Nanobody substitutions against a Burkholderiales copper-binding protein

A tryptophan, followed by a pair of prolines and a methionine, marks the site this nanobody faces on a copper-binding protein from Burkholderiales. None of these binders has been made or assayed; all structures and binding effects are computed.

Target sequence: MRKIAITALVLASLLPAAANAQTAHAAQGIVKKLNAGAGVVTVEHGPVNSLNWPPMTMGFKVKDKALLARLKEGQKMAFEFVQEGGGYVVTKVK

Starting nanobody: QVQLVEYGGGSVQAGGYLRLSCVASGSISGFHFMGWYRQAPGKERELVASIYDDDDTYYADSVKGRFTISRDNAKNTVYLQMNSLKPEDTAVYYCAALEQRDPSSFYWGQGTQVTVSS

This is the structural model for those sequences.
Amino acid sequence: MRKIAITALVLASLLPAAANAQTAHAAQGIVKKLNAGAGVVTVEHGPVNSLNWPPMTMGFKVKDKALLARLKEGQKMAFEFVQEGGGYVVTKVK
Amino acid sequence: QVQLVEYGGGSVQAGGYLRLSCVASGSISGFHFMGWYRQAPGKERELVASIYDDDDTYYADSVKGRFTISRDNAKNTVYLQMNSLKPEDTAVYYCAALEQRDPSSFYWGQGTQVTVSS
């Protein structure tokens, strides 16, 4: 009885629910300002179609030190981000 | 649902000034981004200036040193002070805002005409 219930939990993991918690959005633009101490990159980015955003210039948090170290002001940047804690966090740089 | 209404557009001669206001129907403290865009005839709408929830600001290169964005949370209003106006600044100016809680909730105003004659 108890052992069968544990097996059913794996099927009920419903991986889509975890994916929906942090939907990634793709963007591209130019790095305008880096604040390495605060871990923030300001990007003049084009439209973000998944959110119907027009072009904007916005700050994005970069928590991953390896991603942050690869960024330079003036660089063209294609990236993915998620909403987190009232702001936007870069999750991938291409 | 939030409504944005622009005020303060009009006609001025080059070298003049105007101050635009954008009044929101609700609290602007809930917006991550508020900004001014403009669209001249035959051109794409472009971001002119923006202000963020931490009061950081951005200006397009074409307006730096001439335009200033500011906000008054108590009045639910964002301003654009436009100094040293040029004929190239002639456009419809739109207020825009992005809600902090819902990143797909991006709002536009109806626009106000600014005309700068030489």

Residues are numbered sequentially along each chain, without an antibody numbering scheme. The target's tryptophan is W53, in a loop with L51, P54 and P55, while M56, T57, M58, Q83 and Y88 lie in strands. The starting binder meets this surface with all its complementarity-determining loops (CDR1, CDR2 and CDR3) and part of its framework. Each design below alters the running best, initially the starting nanobody, and is compared with it.

1. Problem: Suppose Y52R+D102N is introduced into the binder. What happens to its binding? Solution: Little change is predicted. In CDR2, Y52 hydrogen-bonds to the backbone of target T57 and packs against T57 and M58; arginine keeps M58 but bonds to target T42 instead. In CDR3, N102 rests on target Q83, which the aspartate only grazes. Elsewhere, binder F33, Y58 and L98 gain packing, while Q100 and P103 lose contacts, including P103's backbone bond to target W53. Gains and losses may cancel, and the starting nanobody remains the running best.

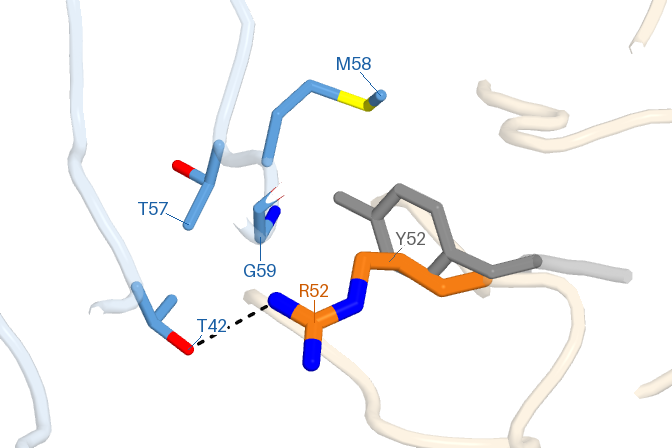
Y52R near target T42, T57 and M58, with the old side chain in gray, the new one in orange and target residues in blue. Only one of the repeated predictions is pictured each time, with dashes for its possible hydrogen bonds; only those that persist from model to model count as bonds in the text.

2. Problem: Is Y52P+Q100K worth making? Solution: Probably, yes, as a gain in binding is predicted. Proline at 52 gives up the tyrosine's hold on target T57 and M58. In CDR3, K100 keeps the hydrogen bond to target Q83, which comes from the binder's backbone, but loses the glutamine's packing on target G86. These losses do not explain the gain, and neither substitution can be credited alone. The pair becomes the running best.

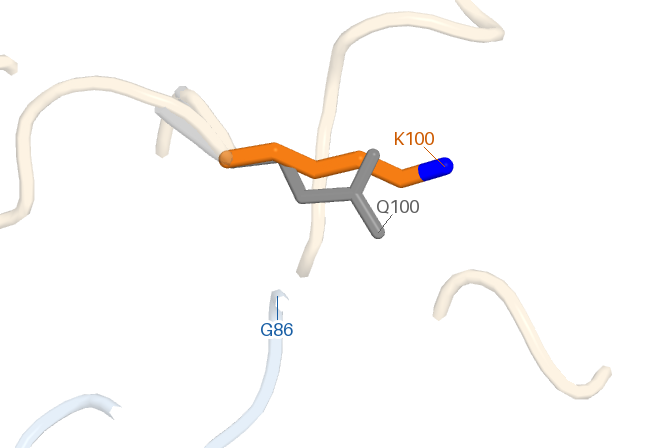
Q100K beside target G86.

3. Problem: Is the H32N variant worth pursuing for binding? Solution: No, it is predicted to bind worse. In the running best, this CDR1 histidine packs against target M58 and Y88. Asparagine still touches Y88 and adds hydrogen bonds to it and to the backbone of target G86, but loses M58. The ring's packing seems more valuable than new polar bonds, which must compete with water. H32 stays.

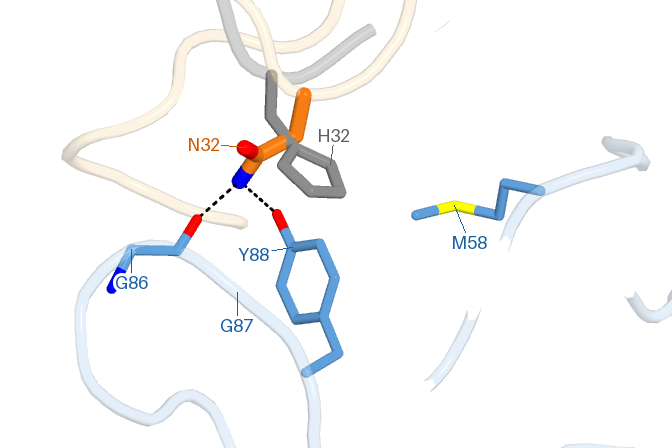
H32N with target M58, G86 and Y88.

4. Problem: Suppose the binder receives F33L+S104R. How does binding respond? Solution: It is expected to improve. F33 in CDR1 packs on target M56, whereas the smaller leucine only brushes M56, T57 and M58. Position 104 in CDR3 skims target L51 as either serine or arginine. Nearby, the backbone of binder R101 gains a hydrogen bond to target Q83, so a better-seated CDR3 may be the reason, though either substitution could be responsible. Both enter the running best.

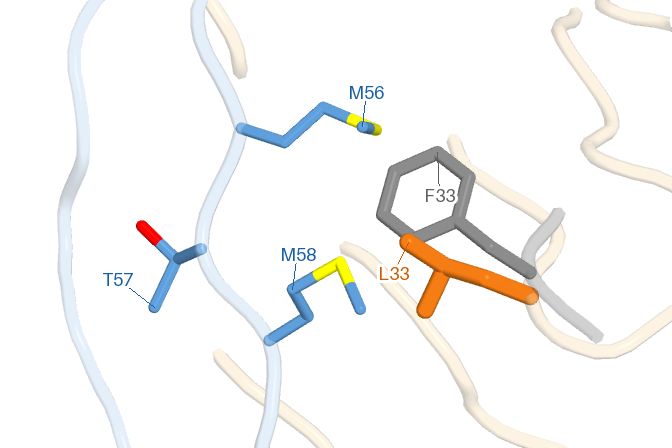
F33L beside target M56, T57 and M58.

5. Problem: What about S105R, is it worth it? Solution: Probably, since the prediction is for stronger binding. Neither serine nor arginine at this CDR3 position makes lasting contact with the target, so contacts offer no explanation. An effect on loop shape or overall charge is possible. R105 joins the running best.

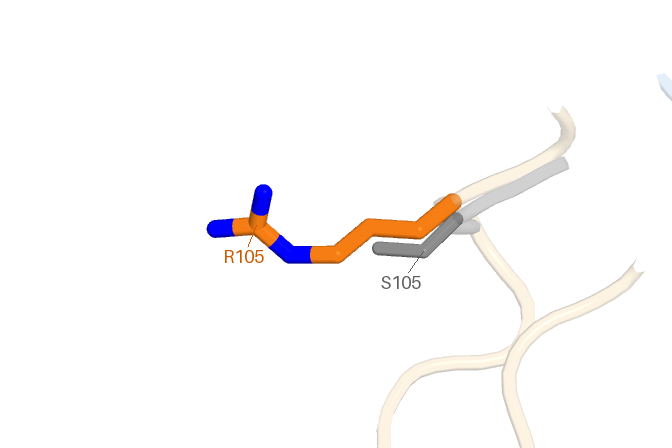
S105R, with no target residue close enough to be drawn.

6. Problem: Does L33Y+L98P merit pursuing? Solution: No, its predicted binding is far worse. In the running best, L33 lies lightly against target M56, T57 and M58, and L98 in CDR3 packs on target W53. The variant cannot be placed reliably, so its contacts are unknown. Tyrosine adds bulk, while proline constrains the backbone and lacks leucine's reach; either could upset the fit. Both leucines stay.

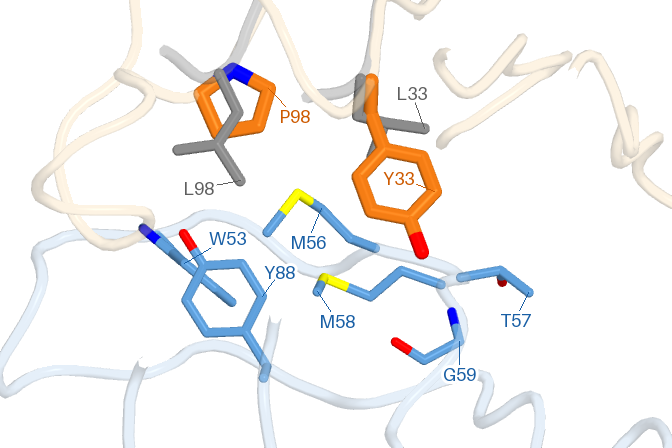
L33Y+L98P laid onto the earlier design's pose, near target W53, M56, M58 and Y88.

7. Problem: Suppose H32G+E99W goes into the binder. What follows for binding? Solution: It is predicted to weaken greatly. Glycine has no side chain to replace H32's packing on target Y88. E99 in CDR3 only grazes Y88, and tryptophan there finds no stable contact despite its size. Losing the histidine ring fits the result of design 3, although W99 may share the blame. The running best is unchanged.

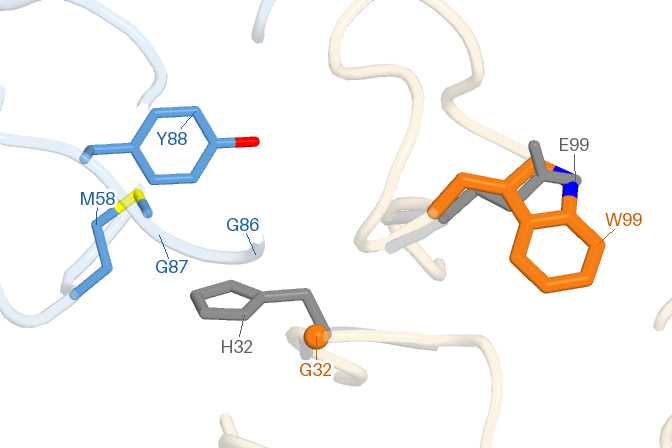
H32G+E99W near target M58, G86 and Y88.

8. Problem: Would L98V+F106T be worthwhile? Solution: Probably not; a steep fall in binding is predicted. L98 packs on target W53, and F106, also in CDR3, covers target P54 and M56. No dependable binding arrangement emerges for the variant. Both replacements are shorter and threonine is polar, so they plausibly leave this hydrophobic patch poorly covered. Neither is kept.

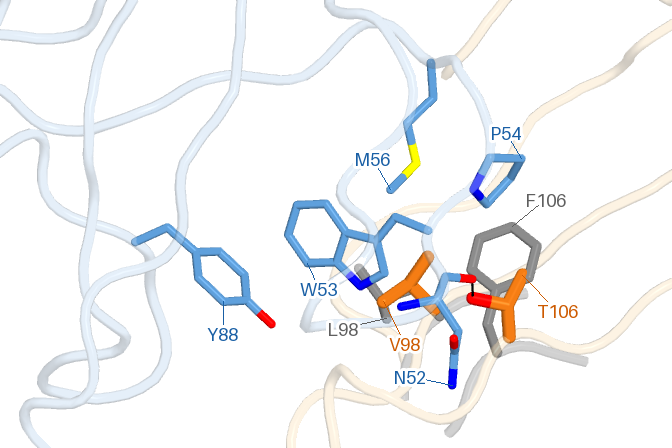
L98V+F106T with target W53, P54 and M56.

9. Problem: Is the L98I+F106W variant one to pursue? Solution: No, it is expected to bind much more weakly. The model cannot settle on a position for it, so the leucine's contact with target W53 and the phenylalanine's with P54 and M56 have no known counterparts. Both side chains remain hydrophobic, but isoleucine branches closer to the backbone and tryptophan is larger, which suggests that shape matters here. The running best stands.

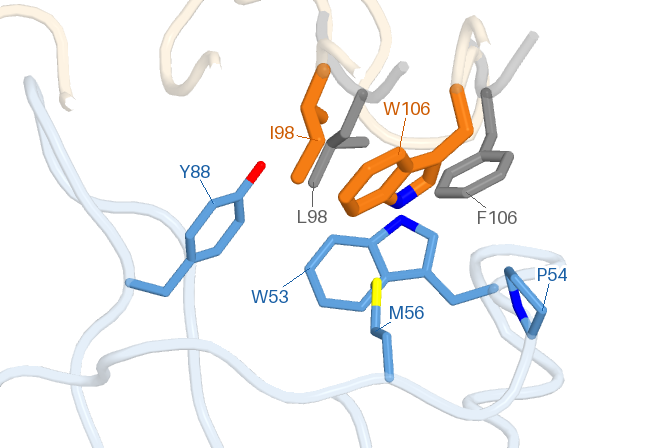
L98I+F106W with target W53, P54 and M56.

10. Problem: Suppose L33V+R101Q is introduced. What becomes of binding? Solution: It is predicted to drop sharply. Valine retains only a faint touch on target M56, where leucine also reaches T57 and M58. Q101 in CDR3 loses the arginine's backbone hydrogen bond to target Q83, along with its positive charge. Binder S50 gains a bond to the backbone of target T57, apparently too little to compensate. The pair is set aside.

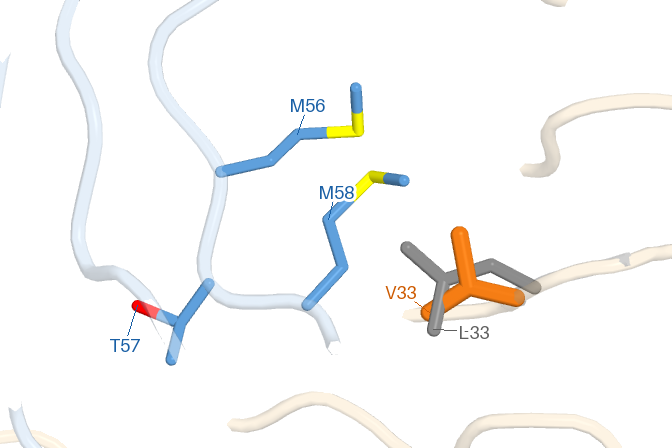
L33V beside target M56, T57 and M58.

11. Problem: How about Y58F+P103L, is it worth trying? Solution: Probably not, as a large loss of binding is predicted. Position 58 in CDR2 packs on target T57 with either ring. L103 in CDR3 keeps the proline's packing on target L51, Q83 and Y88 and its backbone bond to W53, and adds packing on W53. Binder L33 gains packing on target M56, while binder L47 loses T57. These shifts hardly explain the loss; perhaps proline's rigidity holds CDR3 in shape. Y58 and P103 stay.

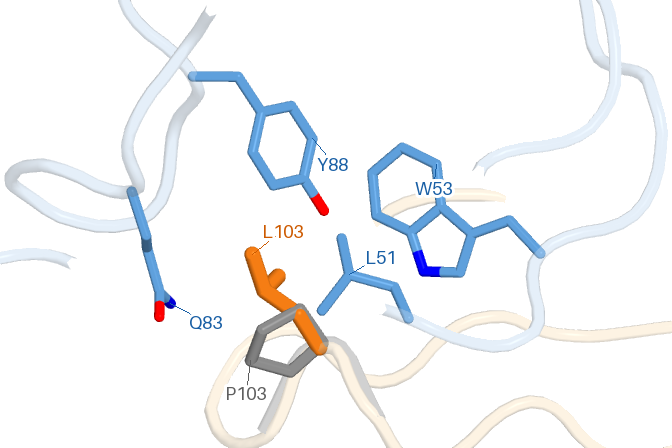
P103L among target L51, W53, Q83 and Y88.

12. Problem: Is L98F+P103L worth pursuing for binding? Solution: No, the computed binding is far poorer. Both original residues meet target W53, L98 by packing and P103 through its backbone, and the variant has no trustworthy placement. Larger side chains might crowd the tryptophan. P103L recurs from design 11, making it a suspect, but it is never tested alone. The running best holds.

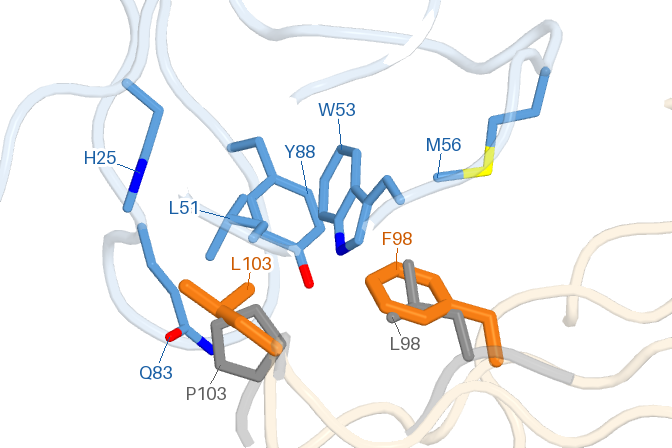
L98F+P103L near target L51, W53, M56, Q83 and Y88.

13. Problem: Suppose the binder carries L98F+F106Y. How does it fare? Solution: Its binding is predicted to weaken severely. F98 leaves target W53 for P54 and M56, the surface F106 covers in the running best. Y106 keeps P54, loses M56, packs on target N52 and W53, and hydrogen-bonds to the N52 backbone. Binder R104 also settles on target L51. The new contacts apparently cannot replace the original hydrophobic fit, and the pair is dropped.

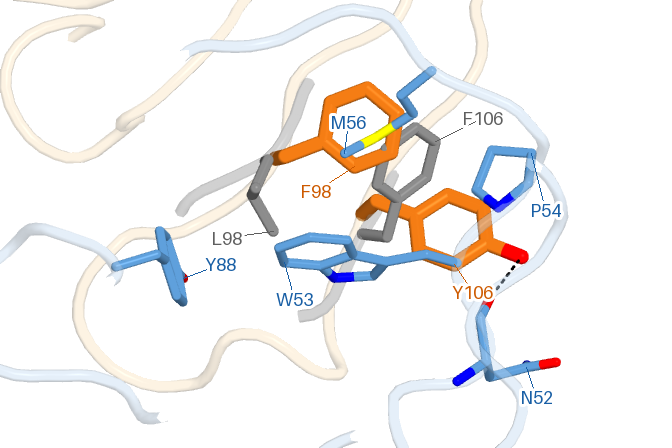
L98F+F106Y with target N52, W53, P54 and M56.

14. Problem: Is E99Y+F106L worth a try? Solution: Probably not; binding is expected to fall a long way. Tyrosine at 99 makes only the glancing contact with target Y88 that glutamate does. L106 keeps target P54 but loses M56. Rings pack well against methionine, so that loss is a plausible cause, though Y99 may also contribute. Neither is carried forward.

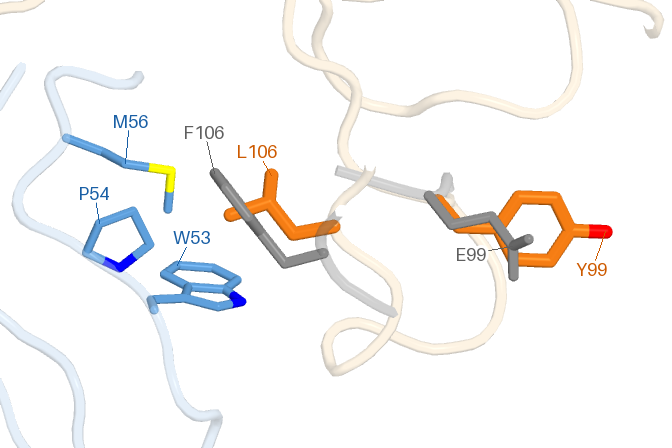
E99Y+F106L near target W53, P54 and M56.

15. Problem: Does the R104K variant deserve pursuing? Solution: Not for binding, which is predicted to stay about the same. Arginine skims target L51, and lysine skims target S50 and L51. Both are long and positively charged, and they seem interchangeable at this edge of the interface. The running best keeps R104.

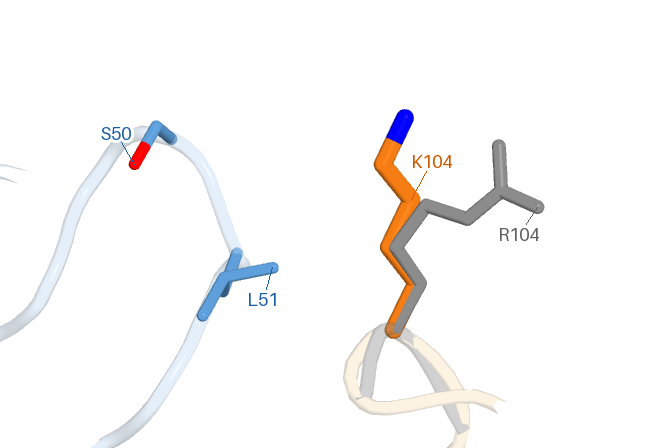
R104K beside target S50 and L51.

16. Problem: Suppose H32N+K100H is introduced. What happens to binding? Solution: A large decline is predicted. N32 trades the histidine's packing on target Y88 for faint contact with M58, G86 and Y88. H100 loses the lysine's backbone bond to target Q83 and merely brushes Q83 and G86. Binder Y58 gains a hydrogen bond to target E44. Since H32N alone is less damaging in design 3, K100H probably adds to the loss. The running best is retained.

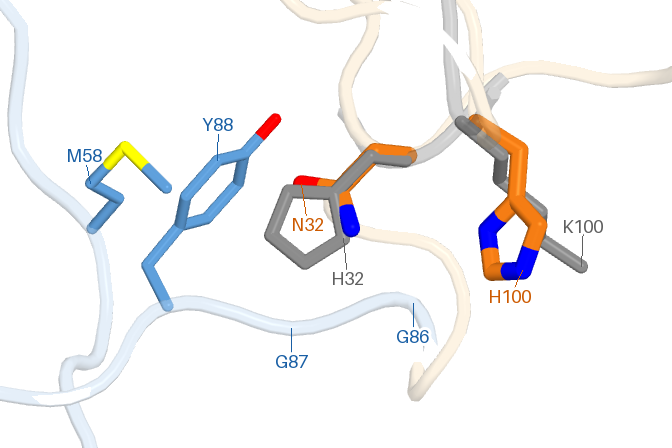
H32N+K100H near target M58, G86 and Y88.

The overall best is design 5, which carries F33L+Y52P+Q100K+S104R+S105R. Its interface is modelled with confidence, and it is predicted to bind far better than the starting nanobody.

Final sequence: QVQLVEYGGGSVQAGGYLRLSCVASGSISGFHLMGWYRQAPGKERELVASIPDDDDTYYADSVKGRFTISRDNAKNTVYLQMNSLKPEDTAVYYCAALEKRDPRRFYWGQGTQVTVSS

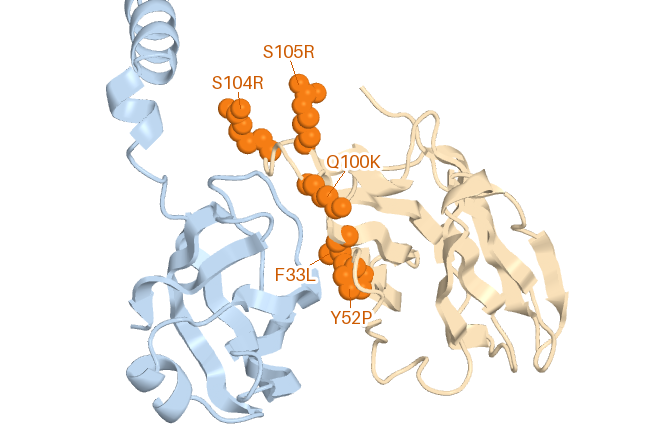
The whole final complex, with the target in pale blue, the binder in pale orange and the side chains that differ from the start as orange spheres.

For this target, the predictions favor a closely fitted hydrophobic CDR3: leucine at 98 against target W53, phenylalanine at 106 over P54 and M56, and proline at 103 against L51, Q83 and Y88, with its backbone bonded to W53. Every design that alters these positions is predicted to bind far worse, although each involves paired substitutions. The predictions also favor histidine at 32 against target Y88, and K100 and R101 with their backbones bonded to target Q83.

Around this core, framework Y37 and W108 pack on target P54, Y37 bonds to the P55 backbone, and framework L47 covers target M56 and T57. In CDR2, Y58 rests on target T57 and D56 forms a salt bridge with target K33. Of these supporting residues only Y58 is varied, so the best side chains there remain open.

At the margins, the favored binder has leucine at 33, proline at 52, arginine or lysine at 104 and arginine at 105. Each predicted improvement adds positive charge to CDR3, but only S105R is isolated, and charge is not established as the cause. The predictions advise against reshaping 98, 103 or 106, removing the ring at 32, and, less certainly, placing an aromatic residue at 99. Extra contacts alone are a poor guide to predicted binding at this site.